Student: The target is a DUF1653 domain-containing protein from Oscillospiraceae, possibly just one domain of it.

Target sequence: MAGRRICAGYYRRYDGKTVYVISTATDADTGEEIVIWTTYPFADVPRYCTSSKKSFCSFMEVNGERRAKYKRLMNMKISEAAIERLEDEGFRGPVRKRHCR

Starting nanobody, numbered sequentially: QVQLQESGGGLVQAGESLRLSCAASGGTVSTYDMGWFRQAPGKEREFVASIGAKYGTTYAMDFVKGRFTISRDNSKNTLYLQMNSLKPEDTAVYYCAAARGGYGGPLPLEYDYWGQGTQVTVSS

Predicted structure:
Amino acid sequence: MAGRRICAGYYRRYDGKTVYVISTATDADTGEEIVIWTTYPFADVPRYCTSSKKSFCSFMEVNGERRAKYKRLMNMKISEAAIERLEDEGFRGPVRKRHCR
Amino acid sequence: QVQLQESGGGLVQAGESLRLSCAASGGTVSTYDMGWFRQAPGKEREFVASIGAKYGTTYAMDFVKGRFTISRDNSKNTLYLQMNSLKPEDTAVYYCAAARGGYGGPLPLEYDYWGQGTQVTVSS
Repeated sequence: MAGRRICAGYYRRYDGKTVYVISTATDADTGEEIVIWTTYPFADVPRYCTSSKKSFCSFMEVNGERRAKYKRLMNMKISEAAIERLEDEGFRGPVRKRHCR
Repeated sequence: QVQLQESGGGLVQAGESLRLSCAASGGTVSTYDMGWFRQAPGKEREFVASIGAKYGTTYAMDFVKGRFTISRDNSKNTLYLQMNSLKPEDTAVYYCAAARGGYGGPLPLEYDYWGQGTQVTVSS
């Protein structure tokens, strides 16, 4: 995953949790690419988190076996209600991006 | 509420091993997702490894590449981090952390309780 484009969508974290990647961004102070994500829709109060792209694309060992830290869930689509929620919180455009599936 | 105390840090040469311990009191270690984080000077706390409460599944960052092993001893209410083949890059303050079961992952904000840290220094 290093060097790959990070698409908006649902990802499975190495520990089984599902996160939603909203977009990527550039850290204005460092120039590093970051990934913006949330635990939506599984939280009553969503947590909005960032990770460097390097960290997001890194690997874990799970019981000694290598596993990607995040794996994209290609068959899971964001609902229109979830898009509206994100847009109400100021996230626009990236969640409707079409060229990443 | 659980209280955590790390020990076992020190100064070692590259290639040597250390075992860090995290003694828990005021709570039972097996009911928490337990983790080890580290912080080098001028850097953010970095996830190293964790062990899940329910099934004891272990997770470790790829950068340790099998050199570090997390474990727990429920009879001693203690979490361990066995650190082998140490490199100068492993120099940091190491922190033990606990999260309510099911909530702990690789982010510091996911952990409710923290130890004071133990210094590990690896010279070349």

Tutor: All the structures and effects here are computed predictions, and none has been confirmed by experiment.

Student: What does G to E at position 102, in the binder's CDR3, do?

Tutor: The ranking is essentially unchanged. The starting design has no reliable placement on the target. In the mutant, E102 hydrogen bonds to the target's K17, but through its backbone, which needs no glutamate side chain. The start remains the baseline.

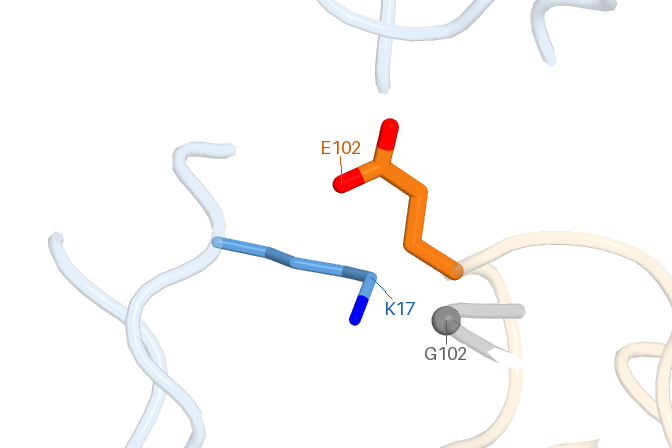
G to E at position 102 near the target's K17, with the old side chain gray, the new one orange and target residues blue. Only one of the repeated predictions is pictured each time, with dashes for its possible hydrogen bonds; the description keeps to bonds found in a majority of the models.

Student: And P to A at position 106, also in CDR3?

Tutor: It ranks lower and is dropped. Alanine frees the backbone from proline's ring, but neither version docks convincingly, so contacts cannot explain the difference.

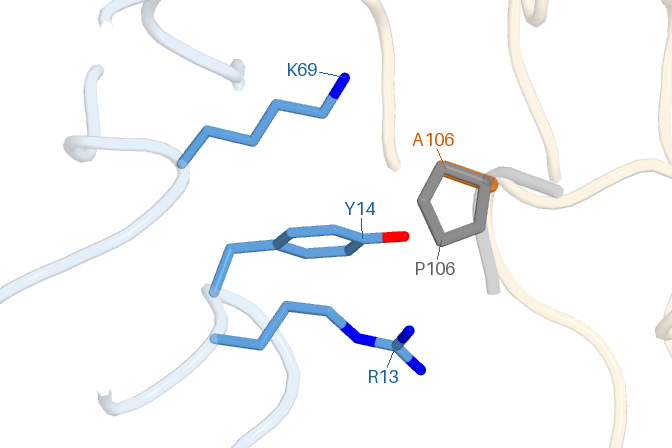
P to A at position 106, with the target's R13, Y14 and K69.

Student: How about Y to N at position 103 with E to Y at position 110, both in CDR3?

Tutor: The predicted effect is neutral. Where the baseline has no dependable contacts, N103 grazes the target's K17, and Y110 lies against the target's R13 and hydrogen bonds to it. Plausible contacts alone do not guarantee a gain, and neither change is kept.

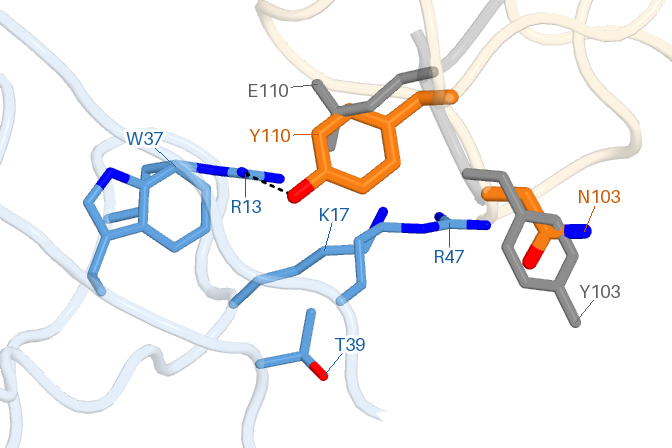
The changes at 103 and 110, with the target's R13, K17, W37, T39 and R47.

Student: What about Y to S at position 59, in CDR2, with P to L at position 106?

Tutor: This mutant comes out far ahead in the prediction and becomes the baseline. A well-defined complex now appears. S59 rests against the target's Y14, while L106 nestles among the target's Y14, M60 and K69 and makes a backbone hydrogen bond to Y14. Leucine offers a hydrophobic surface and the backbone NH that proline lacks, and serine may relieve crowding, but the credit cannot be divided between them.

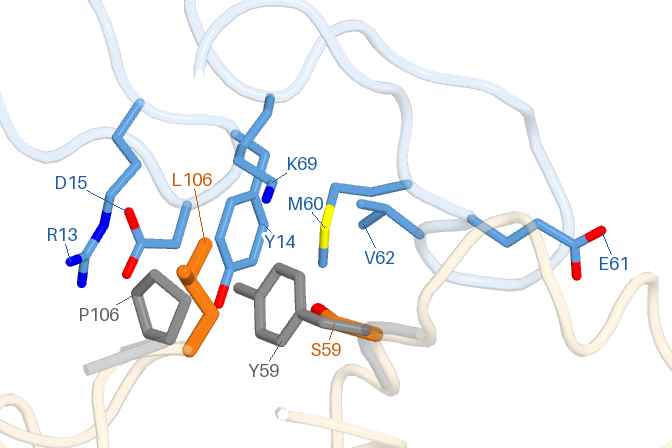
The changes at 59 and 106, with target residues including Y14, M60 and K69.

Student: Suppose CDR2 takes T to S at position 58 and S to W at position 59?

Tutor: It ranks far lower, so both are discarded. In the baseline, T58 makes backbone and side-chain hydrogen bonds with the target's N63, and S59 sits against the target's Y14. The mutant has no trustworthy placement. Serine preserves threonine's hydroxyl, so tryptophan's bulk is the likelier cause, though it is not isolated.

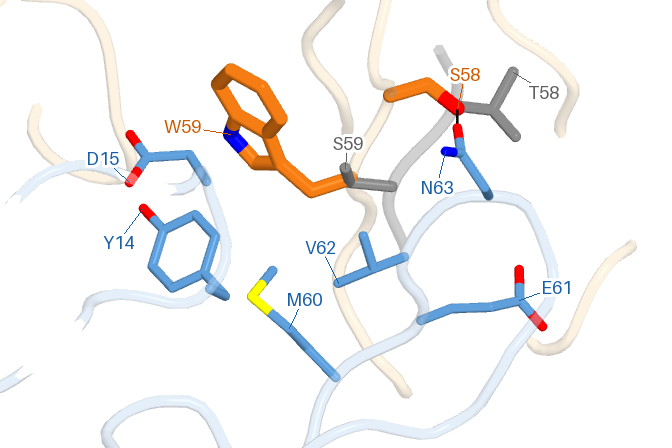
The changes at 58 and 59, with target residues including Y14 and N63.

Student: And G to S at position 56, in CDR2, with G to V at position 104, in CDR3?

Tutor: The predicted effect is strongly negative, and the baseline stands. G56 only brushes the target's N63, and G104 skims its R13, D15 and K17, yet replacing them leaves the docking uncertain. Either loop may need a backbone shape that glycine adopts most easily.

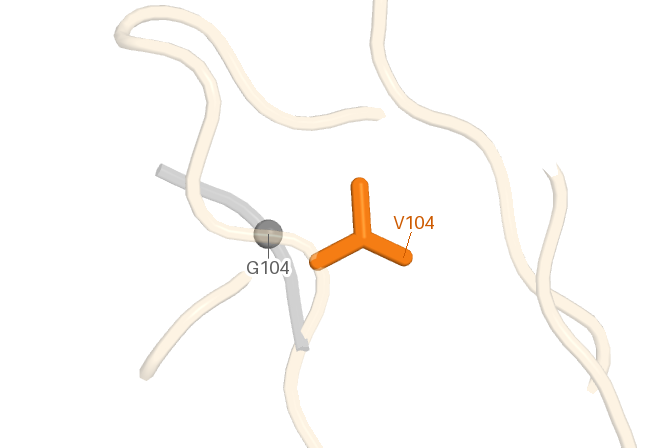
G to V at position 104, laid onto the baseline's pose, with no target residue close enough to draw.

Student: What happens with L to K at position 107, in CDR3, and E to F at position 110?

Tutor: The pair falls far behind in the prediction and is set aside. L107 lies against the target's W37, and E110 forms a salt bridge with the target's R13. The mutant, which has no clear pose, puts a charge at the hydrophobic contact and removes one from the ionic contact. Either could be costly.

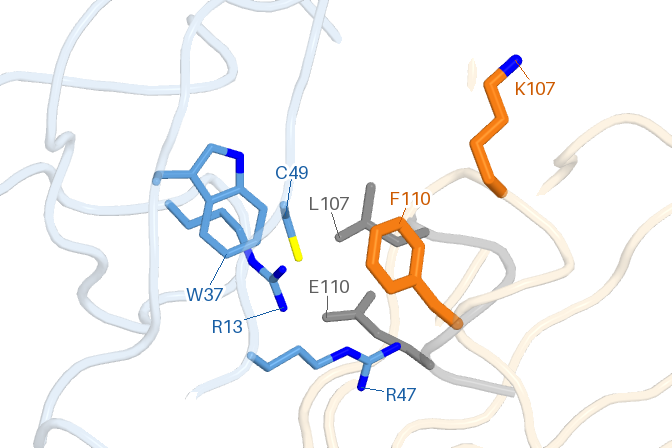
The changes at 107 and 110, with the target's R13, W37, R47 and C49.

Student: What about G to R at position 105, in CDR3?

Tutor: It ranks much lower and is not kept. G105 lightly touches the target's R13, Y14 and D15, whereas the arginine mutant finds no settled position. A long, positive side chain might crowd this stretch or be repelled by R13.

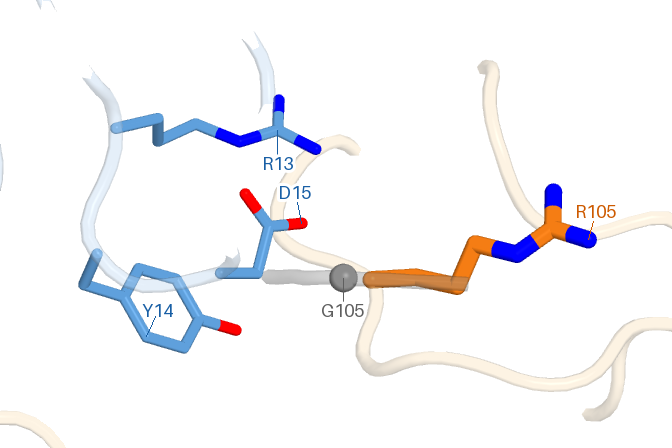
G to R at position 105, with the target's R13, Y14 and D15.

Student: And L to W at position 109, in the same loop?

Tutor: That ranks higher and becomes the baseline. Both residues lean on the target's R47, so the partner is the same. Tryptophan's broad aromatic face probably suits arginine better, since it can cover more of the side chain and attract its positive charge.

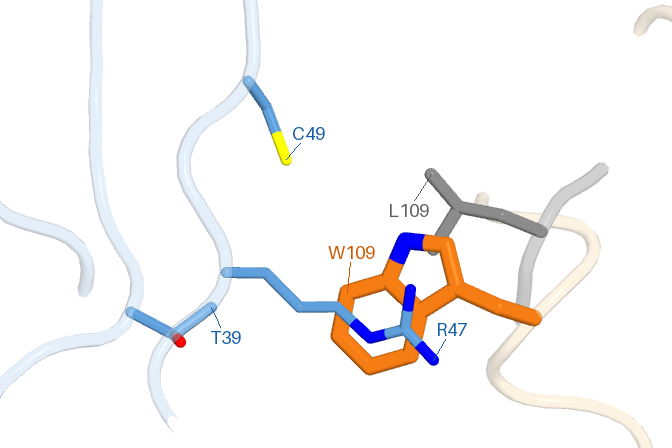
L to W at position 109, with the target's T39, R47 and C49.

Student: How does G to E at position 104 fare?

Tutor: It comes out far behind in the prediction and is dropped. G104 makes glancing contact with the target's D15 and K17, and with glutamate the complex is no longer well defined. Repulsion from D15 is possible, but the earlier mutant with uncharged valine here also ranks far lower, so a need for glycine would fit both.

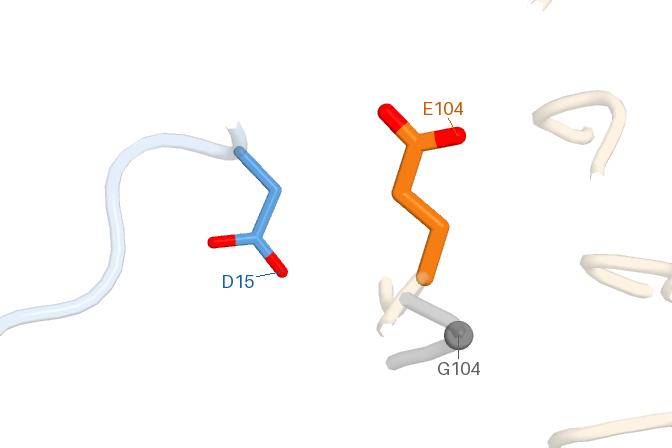
G to E at position 104, with the target's D15.

Student: What about L to F at position 106 with W to D at position 109?

Tutor: The predicted effect is heavily negative, so neither stays. L106 fits against the target's R13, Y14 and K69, with its backbone bonded to Y14, and W109 covers the target's R47. The mutant cannot be placed reliably. Phenylalanine may be too large, or aspartate may give up too much surface despite its complementary charge.

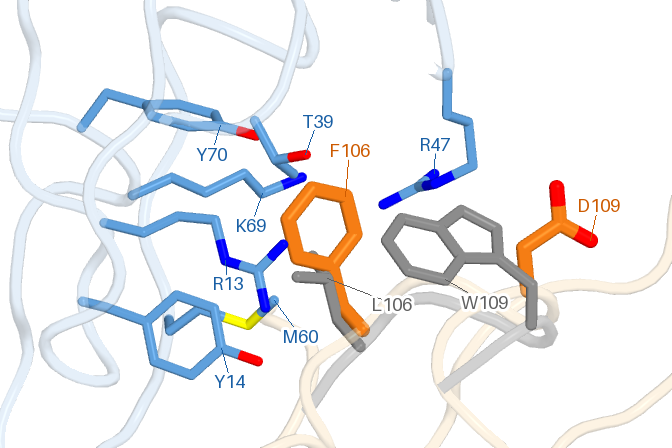
The changes at 106 and 109, with target residues including R13, Y14, R47 and K69.

Student: And S to A at position 59 with E to R at position 110?

Tutor: This mutant ranks far lower and is discarded. S59 has light contacts with the target's Y14, M60, E61 and V62, and E110 pairs with the target's R13. No credible pose survives. Setting arginine opposite arginine is the obvious suspect, though losing the serine hydroxyl may also matter.

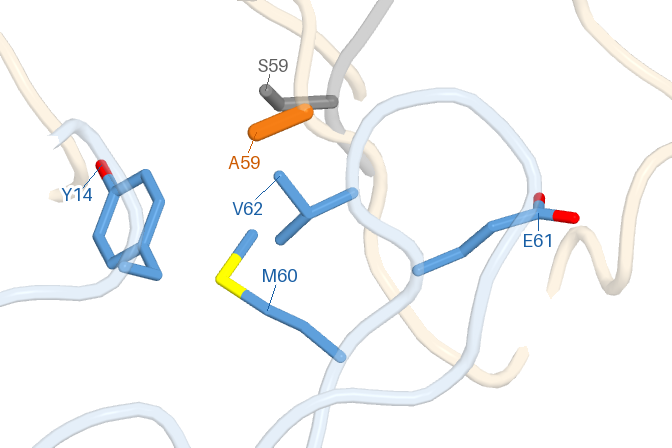
S to A at position 59, with the target's Y14, M60, E61 and V62.

Student: What does G to R at position 105 do now that the binder has W109?

Tutor: Again it lands far behind in the prediction and is left out. Glycine's faint contacts with the target's R13, Y14 and D15 give way to an uncertain placement, so W109 does not compensate.

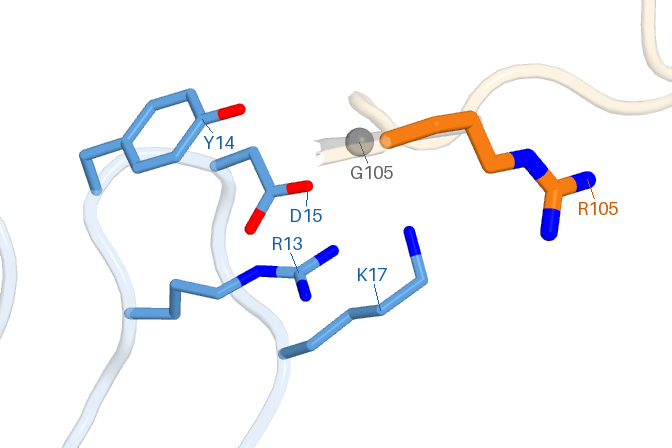
G to R at position 105, laid onto the baseline's pose, with the target's R13, Y14, D15 and K17.

Student: How about S to N at position 59, alone?

Tutor: The predicted effect is sharply negative, and serine stays. It just reaches the target's Y14, M60, E61 and V62, while the asparagine mutant does not dock convincingly. Asparagine is also polar but larger, which suggests that space is tight here.

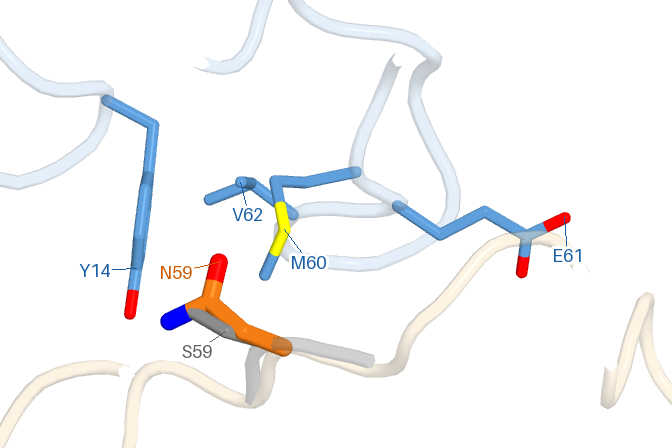
S to N at position 59, laid onto the baseline's pose, with the target's Y14, M60, E61 and V62.

Student: And L to Y at position 107?

Tutor: It comes out ahead in the prediction and becomes the baseline. Tyrosine keeps leucine's contact with the target's W37 and adds a hydrogen bond to the target's Y70, so its ring and hydroxyl both seem useful. Elsewhere, the binder's G104 gains a backbone hydrogen bond to the target's K17, while the binder's M61 loses contact with the target's K69.

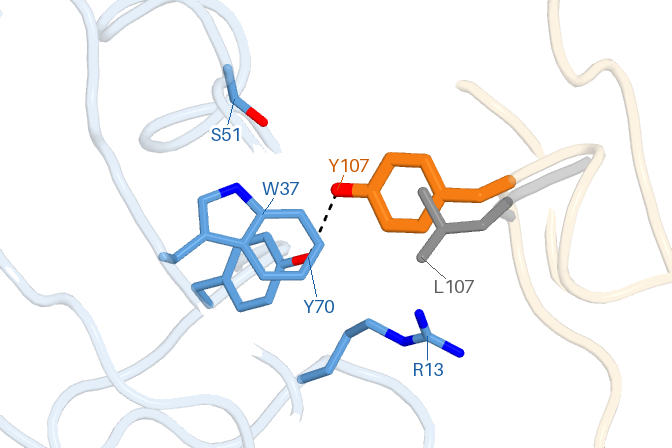
L to Y at position 107, with the target's R13, W37, S51 and Y70.

Student: What about T to R at position 31, in CDR1?

Tutor: It ranks about level with the baseline and is not adopted. Neither residue makes steady contact with the target, which probably explains the indifference.

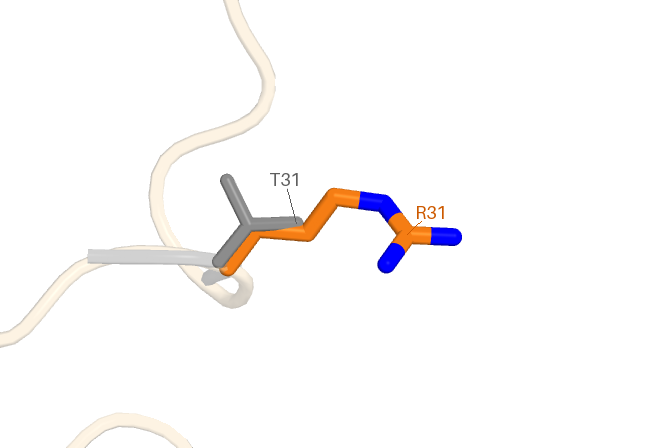
T to R at position 31, with no target residue close enough to draw.

Student: And E to T at position 110?

Tutor: The mutant ranks far lower, so glutamate stays. Threonine is short and neutral and cannot form the salt bridge to the target's R13, and the pose becomes unreliable. As a lone change, this supports a need for that bridge in this pose, although tyrosine appears tolerated in the early mutant made before the docking settles.

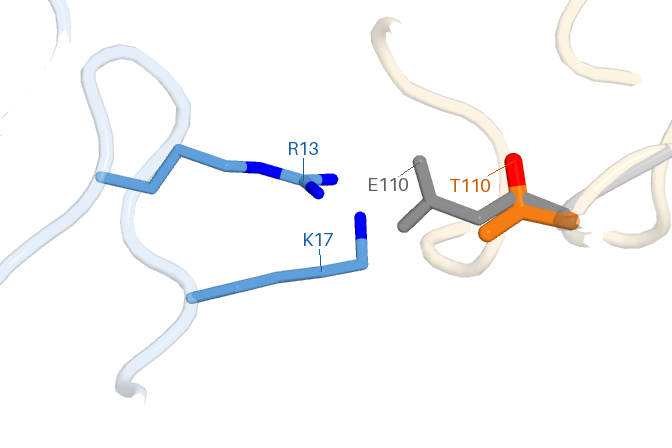
E to T at position 110, laid onto the baseline's pose, with the target's R13 and K17.

Student: Which design is best overall?

Tutor: The one carrying S59, L106, Y107 and W109, which ranks far higher than the start and has a confidently predicted interface.

Final sequence: QVQLQESGGGLVQAGESLRLSCAASGGTVSTYDMGWFRQAPGKEREFVASIGAKYGTTSAMDFVKGRFTISRDNSKNTLYLQMNSLKPEDTAVYYCAAARGGYGGLYPWEYDYWGQGTQVTVSS

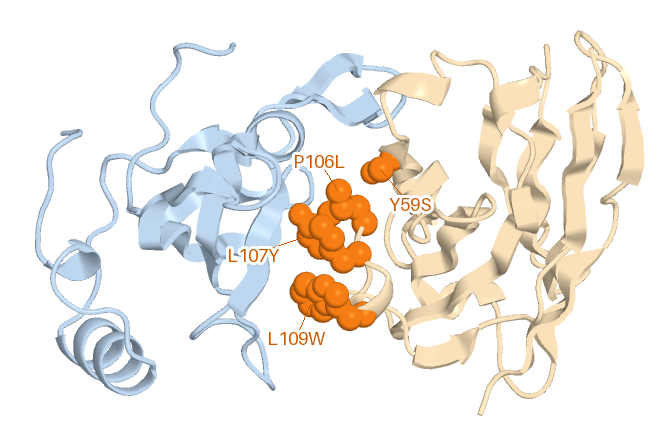
The final complex, with the target pale blue, the binder pale orange and side chains that differ from the start as orange spheres.

Student: So what does this target want from a binder?

Tutor: The predictions favor a CDR3 with leucine at 106 against the target's R13, Y14 and K69, tyrosine at 107 meeting its W37 and Y70, tryptophan at 109 on its R47, and glutamate at 110 paired with its R13. The binder's G102 and G104 reach the target's K17 through their backbones.

In CDR2, they favor keeping T58 bonded to the target's N63 and a small serine at 59 beside its Y14. The framework contributes too: the binder's F47 and M61 contact the target's M60, and the binder's A60 pairs backbones with the target's E61. The binder's D62 lies near that same E61, a like-charge pairing that no mutant tests.

They disfavor larger side chains at 59, replacing glycine with glutamate at 104 or arginine at 105, and giving up the negative charge at 110. Lysine at 107, phenylalanine at 106 and aspartate at 109 are also suspect, though each appears only alongside another change.